# Refining a minibinder against a GCN5-related N-acetyltransferase

Target, the GCN5-related N-acetyltransferase from Gammaproteobacteria bacterium: MPQIEEVHNDAQIAKLVNLAKVIWEEHYTPIIGKEQVKYMLENFQSQEVVKRQISEGYNYFSITVNGNIEGYMSTIVDKEEKSIMISKLYVSKSSRKTGLGLKMLNFVEEKAKKEKLNKVWLTVNKYNTNSIEWYIKMGFVNVKSVVQDIGNGFVMDDYILEKTI

Starting binder: DDEREMWKSARENLKENYDKAEGERREAIKALLELVEELLSSDDPEVAVDAFLFAFERLFFDGGMPIE

Predicted structure:
């Protein structure tokens, strides 16, 4: 039976980081190579990075099935805008098409209601059509396009996807 | 150094994928290649490294990888 729990302590973070390693290696290695993925994990999704993000106000959650972590997500609440942003949402390859992503999304929506927030949202690059299609299928609406300056003259053309609570 | 050689290796993997790719995937890989070229030519690469991670995740798996 799937169980969702918030990630707080070092042992929970270690399990999440190990799952992130498996997921990132499966999906990104064919594109940029295994050594580059290892570098990215060490610098951007390590124990220390996740712990720092939690201290900065990110909420991390894991979903377990029969005691095994099979997915994770991170969110950011903005009480002034009354919104919750999904920053990351990953499901292990072996557990895809089993409804875990939807269970995690439903959890975020329930959290938003309890905290009296008005919407769940995320940004996604316009070329990431698989994620866009999934979120639209889950009831999100593409509400606008944005150009994000990501430094050194580079920009990202993103969509904002929202689901009203 | 080891970090610079790693980025050169990533560039070669991206070039291989670019040669094989079409459509939106090809354009996404091209954008990443441009970031790696900037990173390798920059005196202060940390901004370009952060931009690369941000762009890579958003181009292929923003909001995470495909859930279903």
């Amino acid at each position: 039976m799937p169980q969702i729990e918030e990630v707080h302590n070092d042992a929970q973070i270690a399990k999440l980081v190990n799952l992130a390693k498996v997921i990132w290696e499966e999906h990104y290695t064919p594109i940029i190579g295994k050594e580059q993925v290892k570098y990215m994990l060490e610098n951007f999704q390590s124990q220390e990075v996740v712990k720092r993000q939690i201290s900065e106000g990110y909420n991390y959650f894991s979903i377990t099935v029969n005691g095994n972590i099979e997915g994770y997500m991170s969110t950011i609440v903005d009480k002034e805008e009354k919104s919750i942003m999904i920053s990351k949402l990953y499901v292990s390859k072996s557990s895809r098409k089993t409804g875990l992503g939807l269970k995690m999304l439903n959890f975020v929506e329930e959290k938003a209601k309890k905290e009296k927030l008005n919407k769940v949202w995320l940004t996604v690059n316009k070329y990431n059509t698989n994620s866009i299609e999934w979120y639209i299928k889950m009831g999100f609406v593409n509400v606008k396009s944005v150009v994000q300056d990501i430094g050194n003259g580079f920009v990202m053309d993103d969509y904002i996807l929202e689901k009203t609570i | 150094d080891d970090e610079r050689e790693m980025w050169k290796s990533a560039r070669e993997n991206l070039k291989e994928n670019y040669d094989k790719a079409e459509g939106e995937r090809r354009e996404a890989i091209k954008a990443l290649l441009e970031l790696v070229e900037e990173l390798l030519s920059s005196d202060d690469p940390e901004v370009a490294v952060d931009a690369f991670l941000f762009a890579f995740e958003r181009l292929f798996f923003d909001g995470g990888m495909p859930i279903e």

All structures and binding outcomes here are computational predictions, and none has been measured.

## Trial 1

The starting binder, our first template, receives E24->T and A55->F. E24, on helix 2, touches target Y127, and A55, on helix 3, touches target M156. The variant is predicted to bind about as strongly, so the template stays. T24 meets target T129 instead, and F55 adds target I150, but binder L59 loses target M156. Gains and losses may cancel.

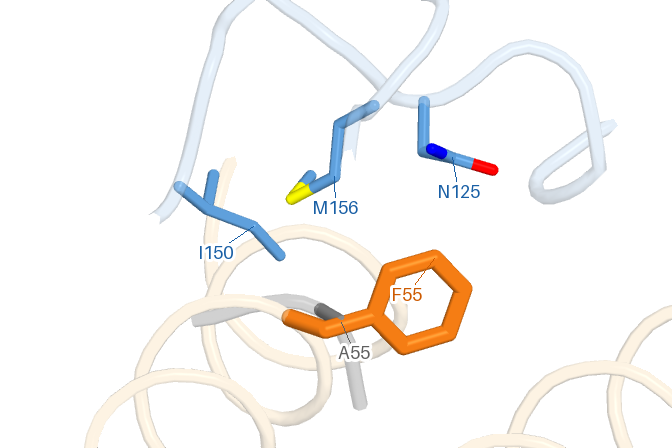
A55->F near target N125, I150 and M156, with the old side chain gray, the new one orange and target residues blue. These views use one predicted model apiece and draw its polar contacts as dashes; the text goes by what most predictions agree on, which may be fewer bonds.

## Trial 2

The changes are A10->P, E24->Y and F56->Y. A10, on helix 1, rests against target Q36, E24 against target Y127, and F56 against target Y28, I32 and M40. Predicted binding verdict: worsened, and all are dropped. The binder cannot be placed reliably. Proline may disrupt helix 1, though its effect is not isolated.

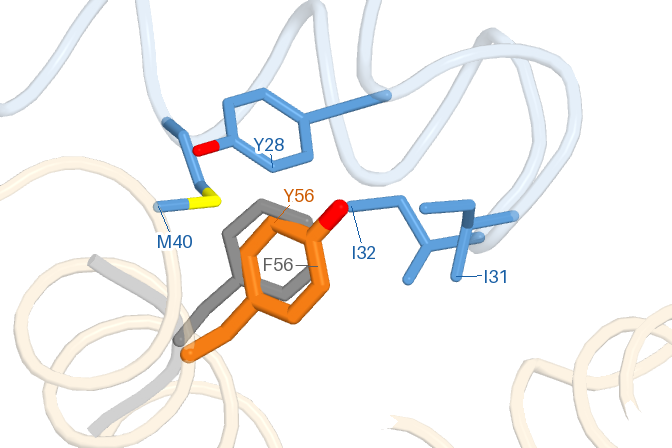
F56->Y with target Y28, I31, I32 and M40.

## Trial 3

A51->V accompanies M65->I. A51 touches target I150, while M65, in the binder's tail, grazes target L89 and R96. Should these be adopted, the target is expected to be held about equally tightly; the template stays. V51 adds target G151 and I65 meets target L89 and W134, perhaps offset by binder A55 losing target M156.

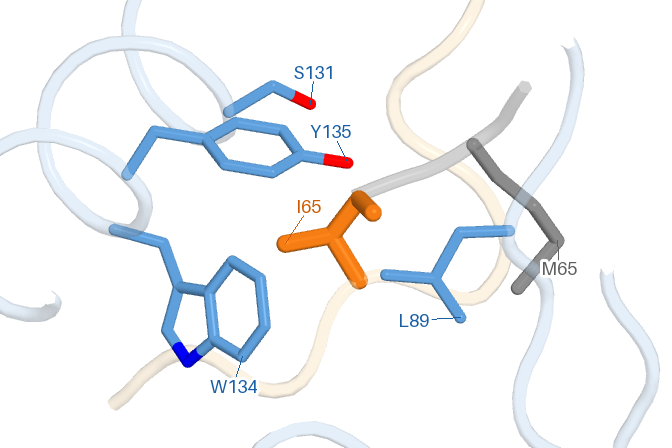
M65->I near target L89 and W134, with the old binder laid onto the new pose.

## Trial 4

R58->Q alters a helix 3 residue that hydrogen-bonds to the backbone and side chain of target T123. With it applied, predicted binding is enhanced, and this becomes the template. Q58 still bonds to T123, and its backbone now bonds to target N125 and N128. The shorter, neutral side chain may let the helix end settle against this strand.

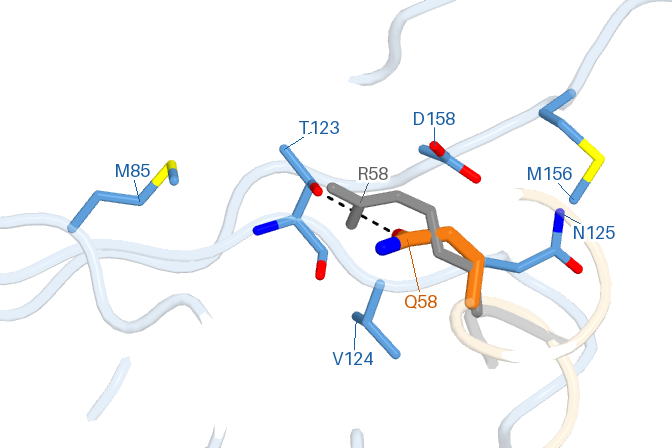
R58->Q with target T123, V124, N125 and D158.

## Trial 5

This trial combines E38->S, G63->A and I67->L. E38 lies against target N152 and F154. In the tail, G63 makes a backbone hydrogen bond to target R96, and I67 brushes target R96 and K97. The variant is predicted to bind more strongly and is carried forward. S38 keeps target F154, A63 meets target H27 and Y90, and L67 reaches target W134. Seating the tail against aromatic rings may help, but no single change can be credited.

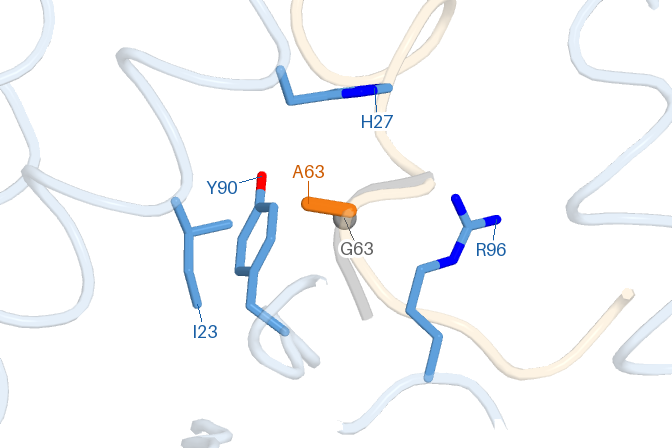
G63->A with target I23, H27, Y90 and R96.

## Trial 6

D62->G alters a tail residue that only skims target H27, R96, N130 and S131. Computed binding verdict: worsened, so D62 stays. G62 sits loosely near target T123, V124 and N128. Although contacts appear elsewhere, glycine may leave the tail too flexible, and it removes a negative charge near target R96.

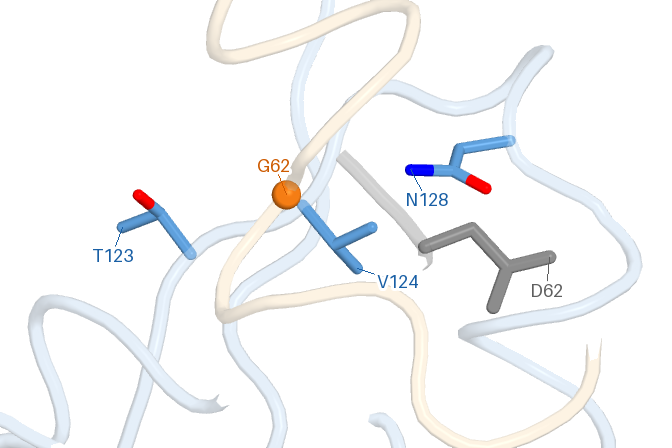
D62->G near target T123, V124 and N128, with the old binder laid onto the new pose.

## Trial 7

Helix 3 receives D50->G, F52->L and L59->H. D50 has no lasting contact, and F52 touches target I32. L59 nestles against target N125, Y127 and M156, its backbone bonding to target N128. Should these be adopted, the target is expected to be held far more weakly, so they are discarded. No dependable arrangement emerges. Glycine may loosen the helix, and the other changes may spoil hydrophobic packing.

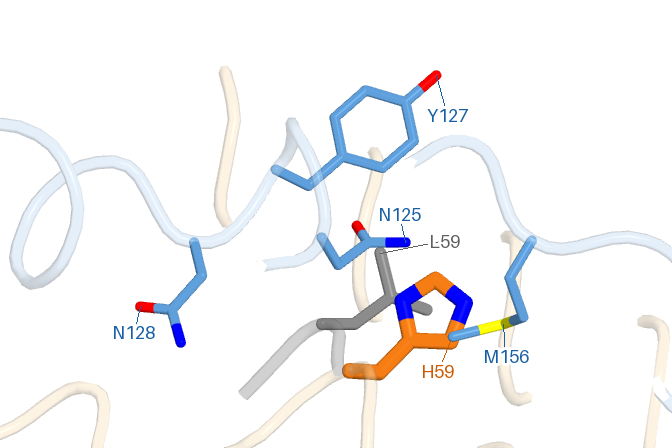
L59->H with target N125, Y127, N128 and M156.

## Trial 8

M6->K replaces a helix 1 residue lying along target E35, Q36 and Y39. With it applied, modelled binding is reduced, and M6 stays. K6 keeps E35 and makes a backbone bond to Q36 but leaves Y39, which also loses its hydrogen bond from binder E3. Methionine probably covers that ring better than charged lysine.

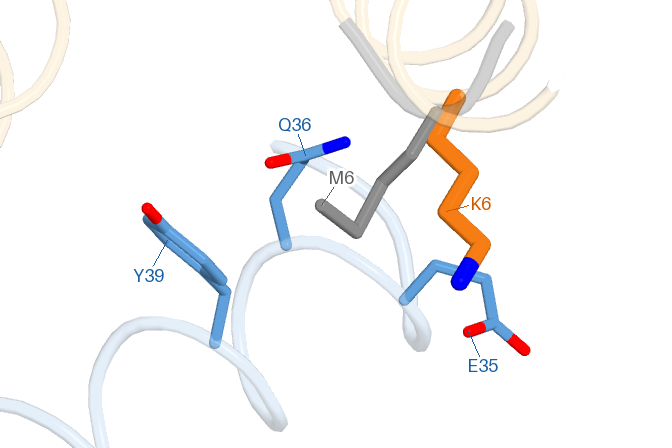
M6->K with target E35, Q36 and Y39.

## Trial 9

The changes are L53->V, Q58->W and D62->G. L53 touches target M40 and F44, Q58 hydrogen-bonds to target T123, N125, N128 and D158, and D62 makes only glancing contacts. The variant is predicted to bind less strongly and is set aside. V53 keeps both partners, and G62 makes a backbone bond to target Y90. W58 keeps the D158 bond but trades the others for packing. That trade may hurt, although D62->G is already unfavorable alone.

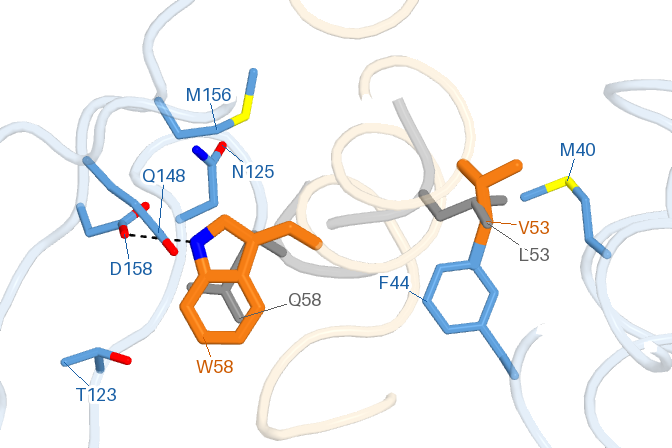
Q58->W and L53->V with target M40, F44, T123, N125 and D158.

## Trial 10

S38->V alters a helix 2 residue resting on target F154. Predicted binding verdict: improved, and V38 joins the template. Valine touches both target N152 and F154, and binder L14, E57 and D62 gain contacts. Glutamate here reached the same pair, so the benefit may lie in offering the ring a nonpolar surface.

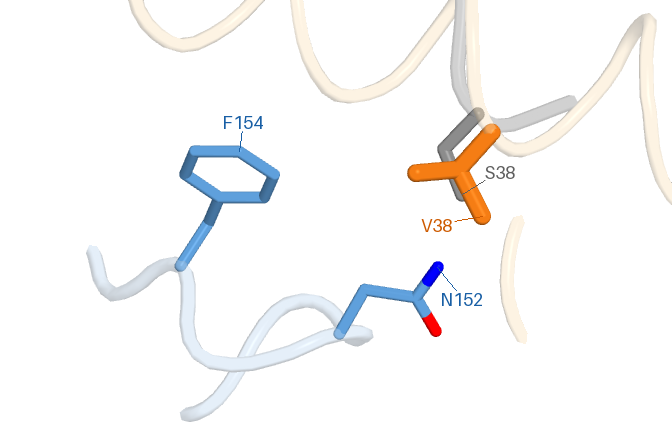
S38->V with target N152 and F154.

## Trial 11

S9->E accompanies A31->F. S9 has no consistent partner, and A31, on helix 2, just reaches target M156. Should these be adopted, the target is expected to be held more tightly, so both are kept. E9 hydrogen-bonds to target Q36, while F31 spreads across target I150, F154, V155 and M156. Covering this hydrophobic patch is a plausible reason, though the two changes are not separated.

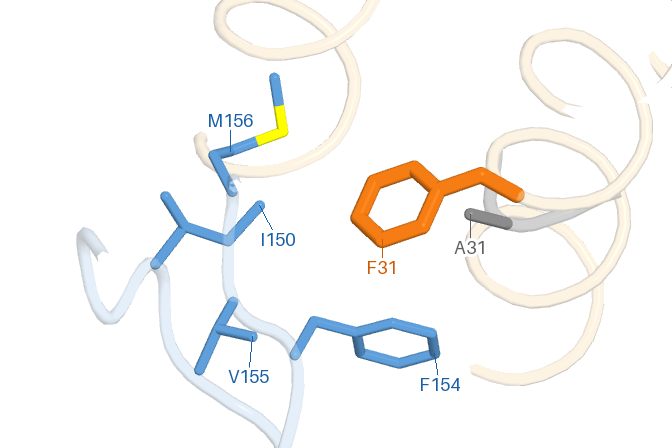
A31->F with target I150, F154, V155 and M156.

## Trial 12

E68->N alters the binder's terminal residue, which has no stable contact in this template. With it applied, predicted binding is greatly reduced, and E68 stays. N68 grazes target K97, while binder L53 loses target N43 and binder A63 loses target Y135. These shifts do not readily explain so large a drop.

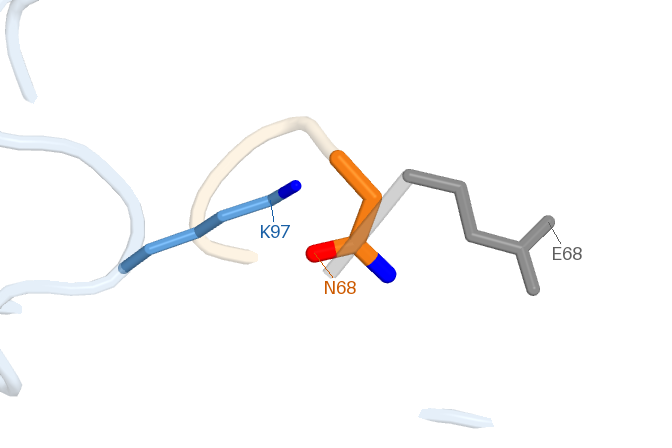
E68->N with target K97.

## Trial 13

D62->G is tried on the current template, where D62 touches target H27 and forms a salt bridge with target R96. The variant is predicted to bind far less strongly and is rejected. G62 only brushes target K88 and L89, and several helix 1 contacts vanish. Losing the salt bridge may explain why the cost exceeds that in trial 6.

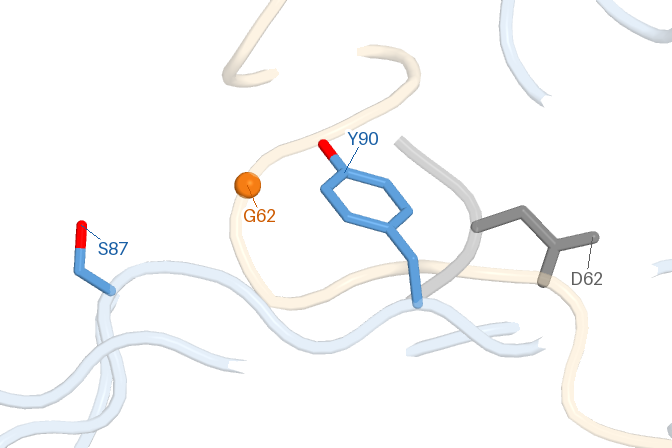
D62->G near target S87 and Y90, with the old binder laid onto the new pose.

## Trial 14

This trial combines W7->L, A10->W and E24->M. W7 touches target Y39, A10 target I32 and Q36, and E24 target Y127 and T129. Computed binding verdict: much worsened, so the template stays. W10 and M24 keep the same partners, but L7 loses steady contact, and binder E3 no longer bonds to target Y39. Removing a ring at position 7, or adding bulk at 10, may unseat helix 1.

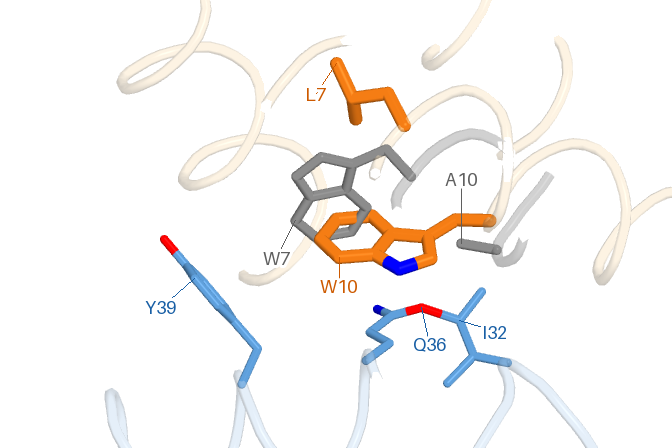
A10->W and W7->L with target I32, Q36 and Y39.

## Trial 15

The changes are A10->S, D50->M and L53->M. A10 touches target I32 and Q36, D50 has no regular partner, and L53 meets target Y39, N43 and F44. Should these be adopted, the target is expected to be held more tightly, and all enter the template. S10 keeps I32 and hydrogen-bonds to Q36, M50 skims F44, and M53 adds target M40. A small hydroxyl and a flexible hydrophobic chain may suit this target helix, but their shares are unknown.

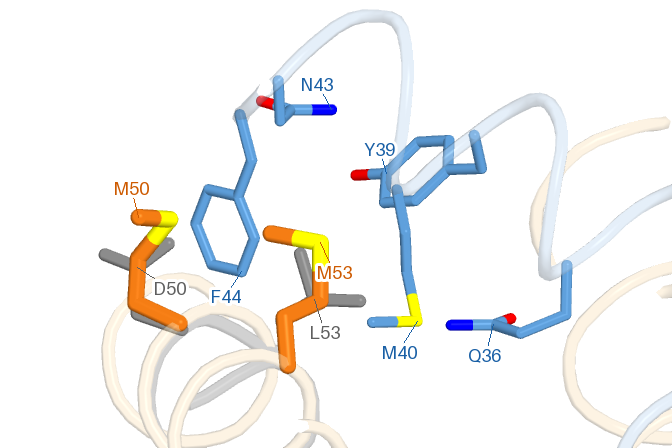
L53->M and D50->M with target Y39, M40, N43 and F44.

## Trial 16

Helix 3 receives F52->H and A55->V. F52 touches target I32, and A55 touches target M156. With both applied, predicted binding is sharply reduced, and neither is kept. The binder has no trustworthy placement. Histidine may be too polar beside I32, and branched valine suits helices poorly. Size alone at 55 seems an unlikely cause, since trial 1 tolerates phenylalanine.

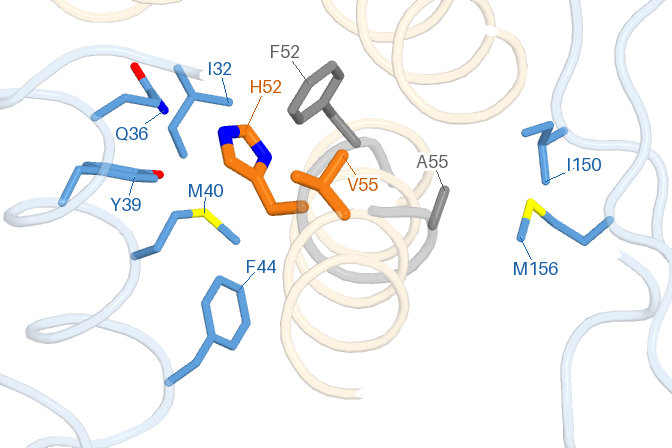
F52->H and A55->V with target I32, M40, I150 and M156.

## The resulting design

The best design comes from trial 15 and is predicted to bind far better than the start. It carries S9->E, A10->S, A31->F, E38->V, D50->M, L53->M, R58->Q, G63->A and I67->L.

Final binder: DDEREMWKESRENLKENYDKAEGERREAIKFLLELVEVLLSSDDPEVAVMAFMFAFEQLFFDAGMPLE

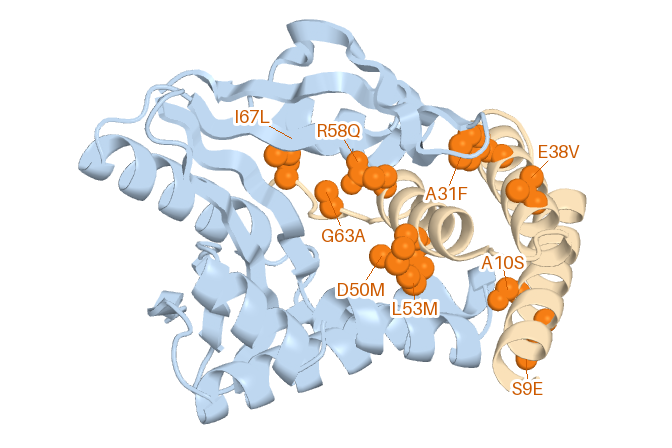
The final complex, with the target pale blue, the binder pale orange and side chains that differ from the start as orange spheres.

## What this target wants

The predictions favor nonpolar cover for two target surfaces. Binder F31, L35, V38 and F54 cover the patch around target I150, F154 and M156. Binder M6, W7, F52, M53 and F56 line the region around target I32, Y39, M40 and F44.

They also favor compact hydrogen-bonding residues: glutamine at binder position 58, beside target T123, and serine at 10, beside target Q36. Of the adopted changes, only Q58 and V38 are tested alone. In the binder's tail, they favor keeping acidic D62 and E68, although the role of E68 is unexplained.

The predictions argue directly against lysine at binder position 6, glycine at 62 and asparagine at 68. Less certainly, because the changes come in groups, they disfavor replacing W7 or F52, proline or tryptophan at 10, and histidine at 59.